Target: Hpt domain-containing protein, from Umboniibacter.
Target sequence: MAIALEINTSHFKDICCQQADIASSLLSQIRNDLPEISAALNSNNQDEILFAVHRLLGIGRYCGIGQLVVLSQQLESEGMRGTLNHAKLKELKKLSHQLSQWLDESEAWVANNFR
Starting antibody Fv, heavy chain (H:) and light chain (L:), each numbered sequentially from 1: VH: QVQLVQSGAEVKKPGASVKVSCKASGYTSTRADISWVRQAPGQGLEWMGVILSSGLTIYAQKLQGRVTMTTDTSTSTAYMELRSLRSDDTAVYYCAREYSPENIVWGQGTTVTVSS VL: DIQMTQSPSSLSASVGDRVTITCRASEDINSVFSWYQQKPGKAPKLLIYAINKLATGVPSRFSGSGSGTDFTLTISSLQPEDFATYYCQQDYYYYTFGQGTKLEIK

Predicted complex (target, then binder):
């Protein structure tokens, strides 16, 4: 798979204490959360959009996805001041979609990276 | 506006457990992330873990297996339990709630002393 | 793990002085960087986030700068209430704090 999304594998493995069952549990919960996050990002309610941005910020920090951290923090900070940057939001939606696609392959990825 | 009030100081023996509470008072949201940070006497700040607003919980690697962080949303209270205490767990334990990058609120701290 | 190294470990200065504290990250943290102030017996207080943005209620004598791996906190005219320990922090990948810089006022 050609990955536009970059994951810091070393960081993610450290967060998971090098244990596959912790990794699988974290990724499963993220997979379950993403549909709601995506729906909120596409809504017309700025408070719901900013909350979804905040959730993606957390995912980025702990899964080692620096692109999510940078973009989400910028959007959240600007949004709290009343300015929602729609170009950045569009980019965040693209990253969220790529994360969803990556998660479809995550069981194999965990098997290959957590021996 | 929002204040975080933590449970009182504790003195424990090695091998025991401690459970620190962190209650939000005033109007609050379930959308904040809750972090725990500790500080040994004369030392710097050490991150212990986080409960994300989604419920996802991540612990610092050195504490994995000894720590449990939970929330009770009906009472707006977070809990941190540290088990199998050692003398080097003596510290002030802080909770922090992050609502946004610029809006973080800290509890007053809870002193836990572990001595034989 | 991202290590944050502060310099100096302690500093003595007089009221009115310009004070500079530095922090180096072990890798690029893409501007996800904060400064905290902590007084004895108190919780840390956010001073600056996103390298150079003042938190609510922080006096304008505080400023932050930096890029890449090197960051600076500046107090332009030191006041008696600025006696404290200062911590840098990254939250690009979970939280890592610097070891602290103790500022003592002569």
């Amino acid at each position: 798979m050609a990955i536009a999304l970059e994951i810091n594998t070393s960081h993610f493995k450290d967060i998971c204490c090098q244990q596959a069952d912790i990794a699988s549990s974290l990724l499963s919960q993220i997979r379950n959360d993403l549909p709601e996050i995506s729906a909120a990002l596409n809504s017309n309610n700025q408070d719901e959009i900013l909350f979804a941005v905040h959730r993606l910020l957390g995912i980025g920090r702990y899964c080692g996805i620096g692109q999510l951290v940078v973009l989400s923090q910028q959007l959240e900070s600007e949004g709290m001041r009343g300015t929602l940057n729609h170009a950045k939001l569009k980019e965040l939606k693209k990253l969220s979609h790529q994360l969803s696609q990556w998660l479809d392959e995550s069981e194999a990825w965990v098997a290959n990276n957590f021996r | 506006q929002v204040q975080l009030v933590q449970s009182g100081a504790e003195v424990k023996k090695p091998g025991a457990s401690v459970k620190v509470s962190c209650k939000a008072s005033g109007y609050t949201s379930t959308r904040a992330d809750i972090s725990w940070v500790r500080q040994a006497p004369g030392q710097g700040l050490e991150w212990m873990g986080v409960i994300l607003s989604s419920g996802l919980t991540i612990y610092a690697q050195k504490l994995q297996g000894r720590v449990t962080m939970t929330t009770d949303t009906s009472t707006s209270t977070a809990y941190m339990e540290l088990r199998s205490l050692r003398s080097d767990d003596t510290a002030v334990y802080y909770c922090a709630r992050e609502y946004s990058p610029e809006n973080i609120v800290w509890g007053q701290g809870t002193t836990v002393t572990v001595s034989s | 793990d991202i290590q944050m190294t502060q310099s100096p470990s302690s500093l003595s200065a007089s009221v009115g002085d310009r004070v500079t504290i530095t922090c180096r990250a072990s890798e690029d943290i893409n501007s996800v960087f904060s400064w905290y102030q902590q007084k004895p017996g108190k919780a840390p207080k956010l001073l600056i986030y996103a390298i150079n943005k003042l938190a609510t209620g922080v006096p304008s004598r505080f400023s932050g700068s930096g890029s890449g791996t090197d960051f600076t906190l500046t107090i332009s005219s030191l006041q008696p209430e600025d006696f404290a320990t200062y911590y840098c922090q990254q939250d690009y990948y979970y939280y890592t704090f610097g070891q602290g810089t103790k500022l003592e006022i002569k």
Every structure and every effect described here was worked out by computer from scores of the modelled interface; none was measured in an experiment.

Q: The parent, meaning the best design so far, is for now the starting antibody. In its CDR-L1, L:Asn30 rests on target Val70 and L:Val32 on target Gln73. We are deciding which designs to keep: should the L:Asn30→Tyr/L:Val32→Ala variant bind the target worse than the parent?

A: No, about the same, by prediction. L:Tyr30 still covers Val70, while the smaller L:Ala32 only grazes Gln73. One contact held and one thinned, which may be why little changes. The parent stays.

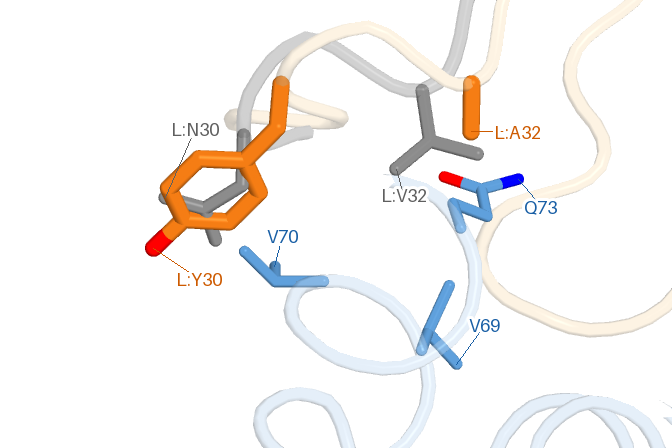
Close-up of L:Asn30→Tyr and L:Val32→Ala near target Val69, Val70 and Gln73, with the old side chains gray, the new ones orange and the target's residues blue. Only one of the repeated predictions is pictured each time, with dashes for its possible hydrogen bonds; some don't hold up in repeat predictions, and the text doesn't count them.

Q: H:Arg31 in CDR-H1 forms a salt bridge with target Glu48 and lies against Phe51. H:Pro101 in CDR-H3 touches target Gln73 and Glu76. Would H:Arg31→Phe/H:Pro101→Asn help or hurt the interaction with the target?

A: Hurt, the prediction says. H:Phe31 sits against Phe51 and His54 and its backbone hydrogen-bonds to His54, but the salt bridge is gone; H:Asn101 has only a faint contact with Gln73. An uncharged ring cannot answer Glu48's charge, a likely part of the loss, though the two changes are not separated. The parent stays.

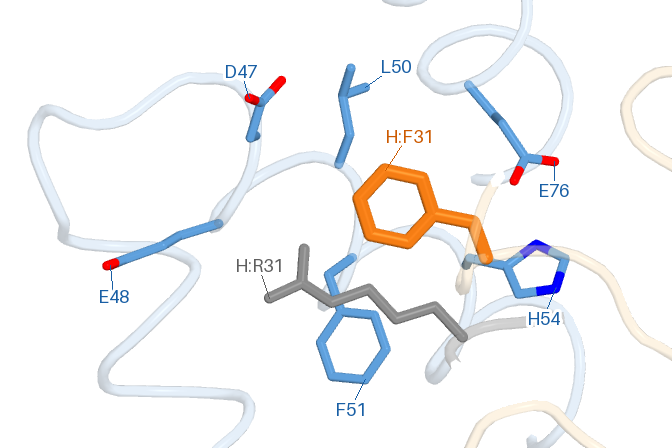
Close-up of H:Arg31→Phe with target Asp47, Glu48, Phe51 and His54 among the residues drawn.

Q: H:Asp33 in CDR-H1 hydrogen-bonds to target His54. L:Tyr92 in CDR-L3 lies on target Gly66 and Val69. I was wondering whether H:Asp33→Val/L:Tyr92→Trp makes this a weaker binder of the target?

A: Yes, a much weaker binder, as predicted. L:Trp92 actually touches more of the target, adding His11 and Gly64, but H:Val33 hardly meets His54, and heavy-chain contacts with Tyr62, Gly58 and Phe51 disappear. Valine's nonpolar side chain cannot replace the hydrogen bond, which may contribute. The parent stays.

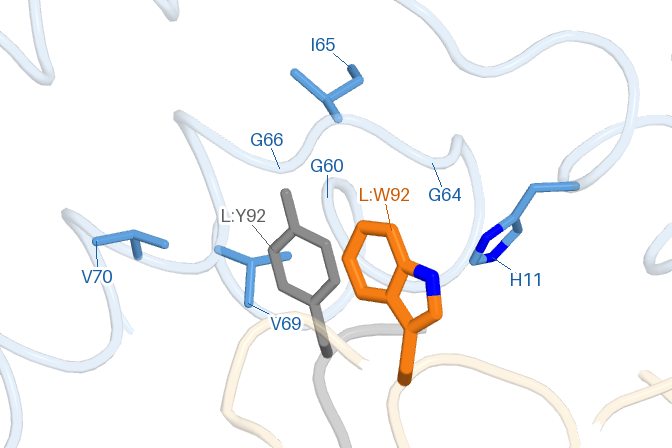
Close-up of L:Tyr92→Trp with target His11, Gly64, Gly66, Val69 and Val70 among the residues drawn.

Q: In CDR-L3, L:Tyr92 covers target Gly66 and Val69, and L:Tyr94 touches target His11, Ile15 and Tyr62. Does the L:Tyr92→Thr/L:Tyr94→Glu variant bind the target more tightly than the parent?

A: No; binding is predicted to be weaker. L:Thr92 makes only slight contact with Arg61 and Val69, and L:Glu94 loses its neighbors and ends up near Asp14. Two negative charges close together repel, and threonine is much smaller than tyrosine; either could plausibly cost binding. The parent stays.

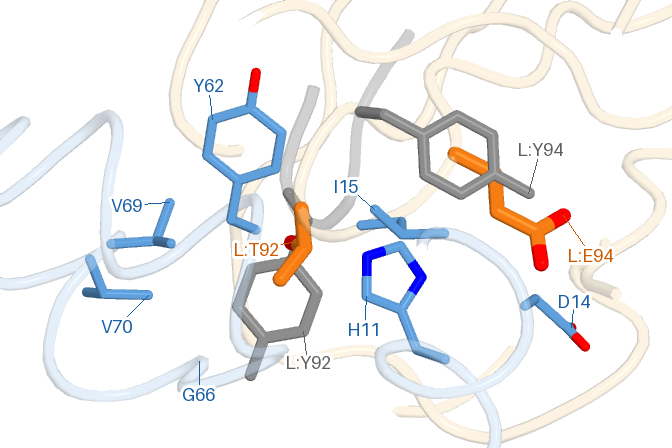
Close-up of L:Tyr92→Thr and L:Tyr94→Glu with target His11, Asp14, Ile15, Tyr62, Gly66, Val69 and Val70.

Q: H:Arg31 pairs with target Glu48 and rests on Phe51, while L:Asn30 sits against target Val70. Suppose someone swapped in H:Arg31→Glu/L:Asn30→Arg. Would that be an upgrade for binding?

A: No, a downgrade, according to the prediction. H:Glu31 keeps Phe51 but loses the salt bridge, and L:Arg30 still touches Val70. H:Ser53 also drops its contact with Phe51. Placing a negative charge in a region that holds target Asp47 and Glu48 is probably unfavorable, though L:Arg30 could share the blame. The parent stays.

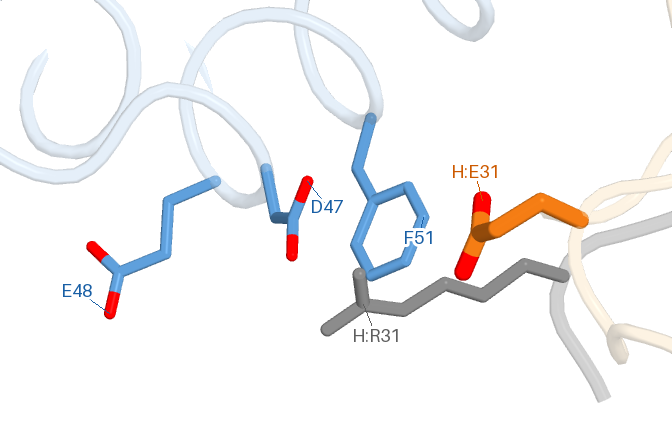
Close-up of H:Arg31→Glu with target Asp47, Glu48 and Phe51.

Q: Two CDR-H2 leucines are in play: H:Leu52 lies on target Gly58 and Tyr62, and H:Leu56 on target Leu26 and Gln29. Would you expect H:Leu52→Pro/H:Leu56→Trp to help this binder engage the target?

A: No, it should hinder engagement badly, on the computed ranking. H:Pro52 keeps Tyr62 but not Gly58; H:Trp56 keeps Leu26 but not Gln29, though its backbone hydrogen-bonds to Tyr62. H:Trp47 and H:Val50 both lose Tyr62. Tryptophan's bulk may disturb this nonpolar surface, but the pair cannot be untangled. The parent stays.

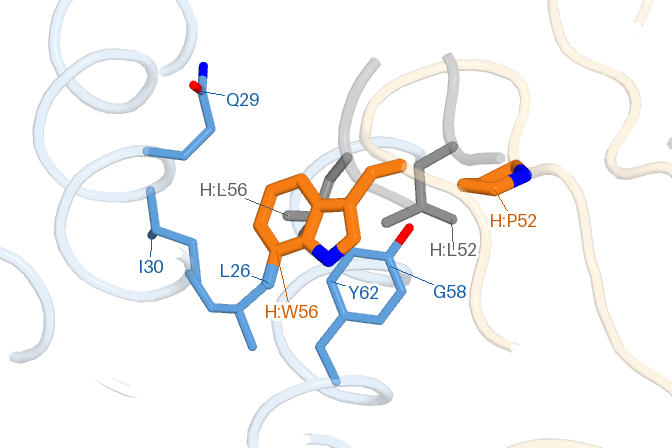
Close-up of H:Leu52→Pro and H:Leu56→Trp with target Leu26, Gln29, Ile30, Gly58 and Tyr62.

Q: L:Tyr94 touches target His11, Ile15 and Tyr62, and its CDR-L3 neighbor L:Tyr95 only brushes Arg61. Again deciding what to keep, should the L:Tyr94→Phe/L:Tyr95→His variant bind worse than the parent?

A: No, about the same, as modelled. L:Phe94 holds Ile15 and Tyr62 and pairs backbone to backbone with Arg61; L:His95 reaches Arg61 and hydrogen-bonds to Tyr62. Against that, H:Glu98 loses its salt bridge with Arg61. Gains and losses may simply offset. The parent stays.

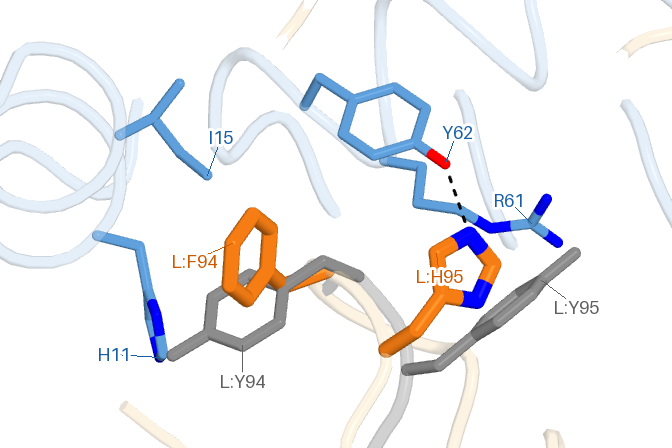
Close-up of L:Tyr94→Phe and L:Tyr95→His with target His11, Ile15, Arg61 and Tyr62.

Q: H:Ser53 in CDR-H2 rests on target Phe51, and L:Tyr93 in CDR-L3 touches target Asn8, His11 and Gly64. Would H:Ser53→Gly/L:Tyr93→Phe help or hurt?

A: Neither, really, by prediction. H:Gly53 has no lasting contact, having no side chain to offer, while L:Phe93 keeps all three neighbors and adds Arg61 and Gly66. Phenylalanine retains tyrosine's aromatic ring, which may be what this spot mostly uses. The parent stays.

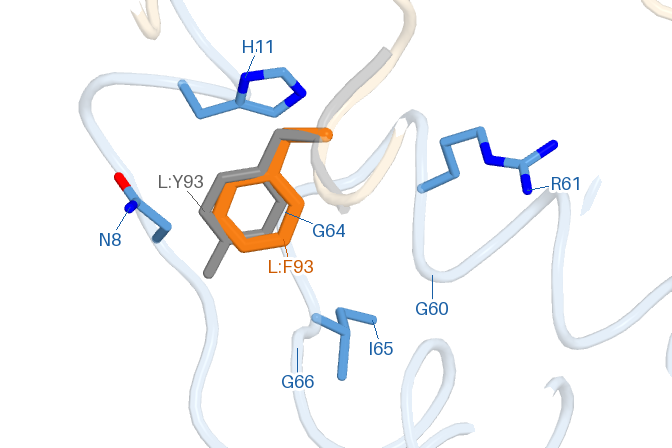
Close-up of L:Tyr93→Phe with target Asn8, His11, Arg61, Gly64 and Gly66 among the residues drawn.

Q: H:Arg31 forms its salt bridge with target Glu48 beside Phe51, and L:Tyr94 lies on target His11, Ile15 and Tyr62. Does H:Arg31→Leu/L:Tyr94→Ile make this a weaker binder?

A: Yes, a far weaker one, the prediction suggests. L:Ile94 keeps all three neighbors, but H:Leu31 finds no stable partner, and H:Trp47 and H:Leu52 lose Tyr62 and Gly58 respectively. Leucine has no charge to offer Glu48, a probable factor, although it may not account for so large a drop. The parent stays.

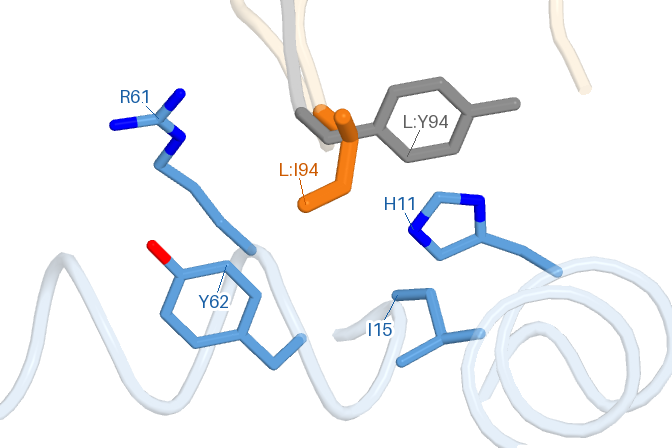
Close-up of L:Tyr94→Ile with target His11, Ile15, Arg61 and Tyr62.

Q: L:Val32 touches target Gln73, and L:Tyr95 just reaches Arg61. With respect to the target, does the L:Val32→Ile/L:Tyr95→Asn variant bind more tightly than the parent?

A: No, binding is predicted to be essentially unchanged. L:Ile32, slightly larger, adds Val69 to Gln73, while L:Asn95 makes no steady contact. Elsewhere H:Pro101 and H:Glu102 gain Met80, but H:Glu98 loses its salt bridge with Arg61. The mixed exchange is consistent with a tie. The parent stays.

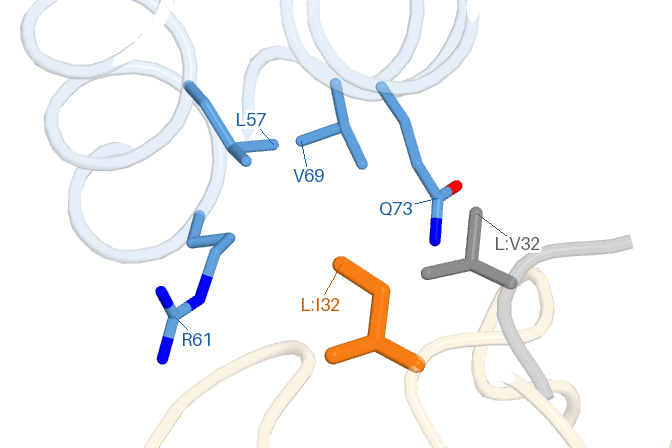
Close-up of L:Val32→Ile with target Leu57, Arg61, Val69 and Gln73.

Q: H:Arg31 bridges to target Glu48 and rests on Phe51; H:Leu56 covers target Leu26 and Gln29. Suppose someone swapped in H:Arg31→Phe/H:Leu56→Glu. Would that be an upgrade?

A: No, a severe downgrade, as predicted. The model settles on no reliable placement for either new residue, so new contacts cannot be read. Losing a positive charge near Glu48 and putting a negative one beside Leu26 are both plausible handicaps. The parent stays.

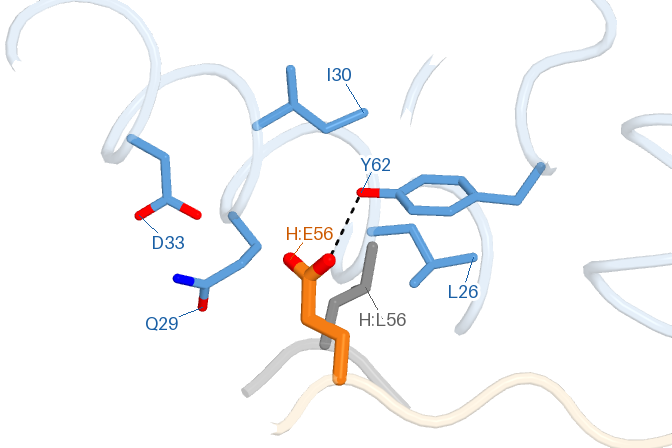
Close-up of H:Leu56→Glu with target Leu26, Gln29, Ile30, Asp33 and Tyr62.

Q: H:Ile58 in CDR-H2 sits among target Ile15, Leu26 and Tyr62, and H:Ser100 in CDR-H3 touches target Glu76. Would you expect H:Ile58→Phe/H:Ser100→Thr to help this binder engage the target?

A: Yes, it should help, on the computed ranking. H:Phe58 keeps its three neighbors and adds Cys63; H:Thr100 keeps Glu76 and adds Met80. H:Leu56 does lose Leu26. Larger side chains covering more nonpolar surface may explain the gain, shared between them in unknown proportion. Both changes carry forward into the new parent.

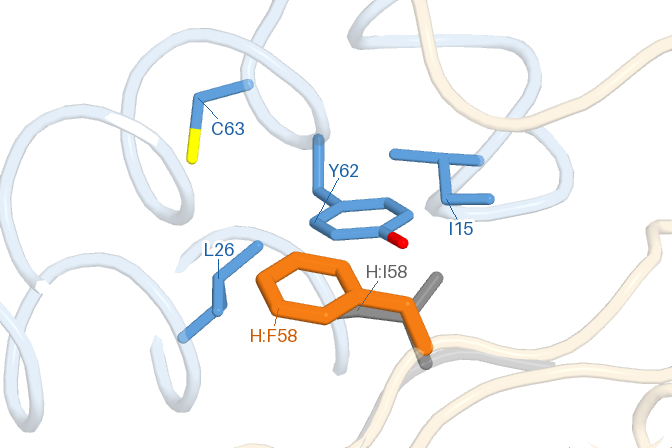
Close-up of H:Ile58→Phe with target Ile15, Leu26, Tyr62 and Cys63.

Q: In this parent, H:Thr100 touches target Glu76 and Met80, and L:Tyr93 touches target Asn8, His11, Gly64 and Gly66. Should the H:Thr100→Ser/L:Tyr93→Lys variant bind worse than the parent?

A: Yes, far worse, by prediction. L:Lys93 gains a salt bridge with Asp14 and keeps His11, and H:Ser100 keeps Met80. Yet the whole binder shifts, and H:Trp47, H:Val50 and H:Leu52 lose contacts with Tyr62 or Gly58. The new charge pair seemingly does not repay that loss; which change causes the shift is unclear. The parent stays.

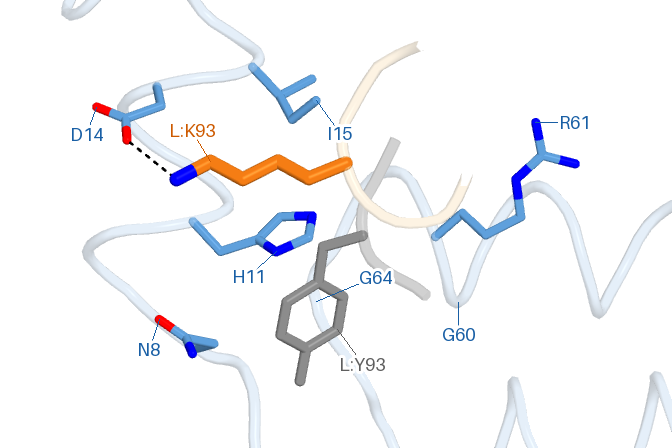
Close-up of L:Tyr93→Lys with target Asn8, His11, Asp14 and Gly64 among the residues drawn.

Q: L:Val32 lies on target Val69 and Gln73, and L:Tyr92 on target Gly66 and Val69. Would L:Val32→Trp/L:Tyr92→Glu help or hurt?

A: Hurt, as predicted. L:Trp32 hydrogen-bonds to Gln73 but leaves Val69, and L:Glu92 manages only a light touch on Arg61. L:Tyr93 also loses Asn8 and Gly66. A charged side chain suits the nonpolar surface around Val69 poorly, a likely contributor. The parent stays.

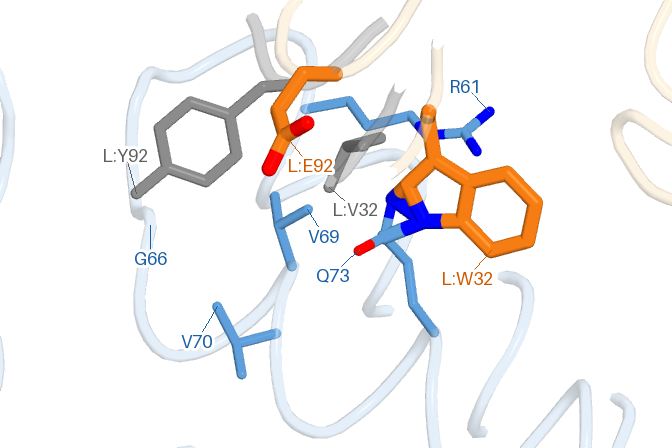
Close-up of L:Val32→Trp and L:Tyr92→Glu with target Arg61, Gly66, Val69, Val70 and Gln73.

Q: L:Asp91 in CDR-L3 has a salt bridge and a backbone hydrogen bond to target Arg61. L:Tyr94 touches target Ile15 and Tyr62 and pairs backbone to backbone with Arg61. Does L:Asp91→Leu/L:Tyr94→Gly make this a weaker binder?

A: Not weaker; stronger, in fact, by prediction. Both backbone links to Arg61 survive, while the salt bridge and the tyrosine's side-chain contacts vanish. The contacts do not explain why that ranks better. Both changes carry forward into the new parent.

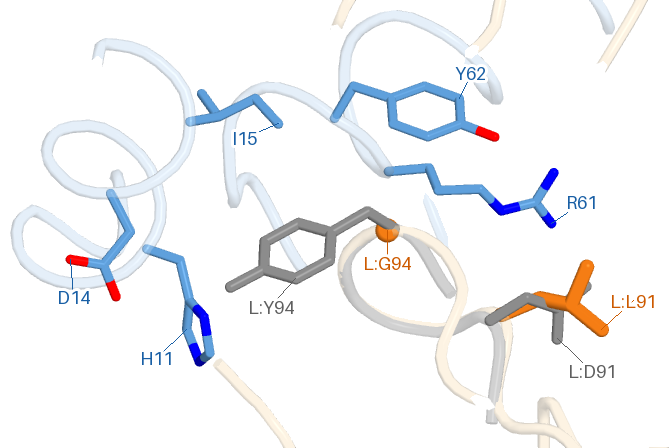
Close-up of L:Asp91→Leu and L:Tyr94→Gly with target His11, Asp14, Ile15, Arg61 and Tyr62.

Q: H:Leu56 now touches only target Gln29, and L:Tyr93 touches target Asn8, His11, Gly64 and Gly66. Does the H:Leu56→Ile/L:Tyr93→Glu variant bind more tightly than the parent?

A: Yes, it is predicted to bind more tightly. H:Ile56 keeps Gln29 and adds Ile30; L:Glu93 hydrogen-bonds to Asn8 and keeps His11 and Gly64, though not Gly66. A nonpolar contact on one side and a polar one on the other may both contribute. Both changes carry forward.

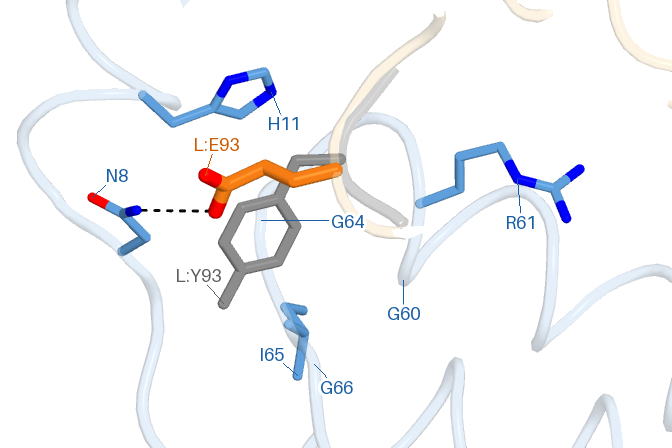
Close-up of L:Tyr93→Glu with target Asn8, His11, Gly64 and Gly66 among the residues drawn.

That last variant is the best design overall, predicted to be far better than the start. It carries H:Leu56→Ile, H:Ile58→Phe, H:Ser100→Thr, L:Asp91→Leu, L:Tyr93→Glu and L:Tyr94→Gly.
Final design: VH: QVQLVQSGAEVKKPGASVKVSCKASGYTSTRADISWVRQAPGQGLEWMGVILSSGITFYAQKLQGRVTMTTDTSTSTAYMELRSLRSDDTAVYYCAREYTPENIVWGQGTTVTVSS VL: DIQMTQSPSSLSASVGDRVTITCRASEDINSVFSWYQQKPGKAPKLLIYAINKLATGVPSRFSGSGSGTDFTLTISSLQPEDFATYYCQQLYEGYTFGQGTKLEIK

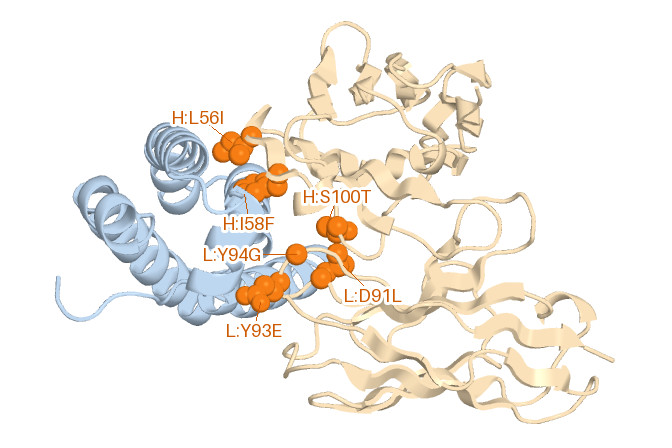
The whole final complex, with the target pale blue, the binder pale orange and the side chains that differ from the start shown as orange spheres.

Q: What, then, does this target want from a binder?

A: The predictions favor a nonpolar heavy-chain center: H:Trp47, H:Val50, H:Leu52 and H:Phe58 gather around target Tyr62, with H:Ile56 beside Gln29 and Ile30. At 56, tryptophan and glutamate both appear in much poorer variants, so a modest nonpolar side chain looks safest.

At the edge, H:Arg31 faces target Asp47 and Glu48. Phenylalanine, glutamate and leucine there all rank lower, always alongside another change, so keeping the positive charge is well supported but not proven. H:Asp33, bonded to His54, is also worth keeping, on the evidence of a single paired trial.

On the light chain, L:Tyr92 suits Gly66 and Val69; tryptophan, threonine and glutamate all appear in weaker variants. L:93 accepts phenylalanine and does well with glutamate, whereas lysine accompanies a shifted pose. L:94 needs no large side chain, since glycine keeps the backbone link to Arg61, but glutamate near Asp14 is best avoided. L:32 tolerates alanine or isoleucine, and L:95 tolerates histidine or asparagine.

Extra contacts or a new salt bridge do not guarantee a better ranking. Because every trial pairs two changes, these remain leanings, not rules.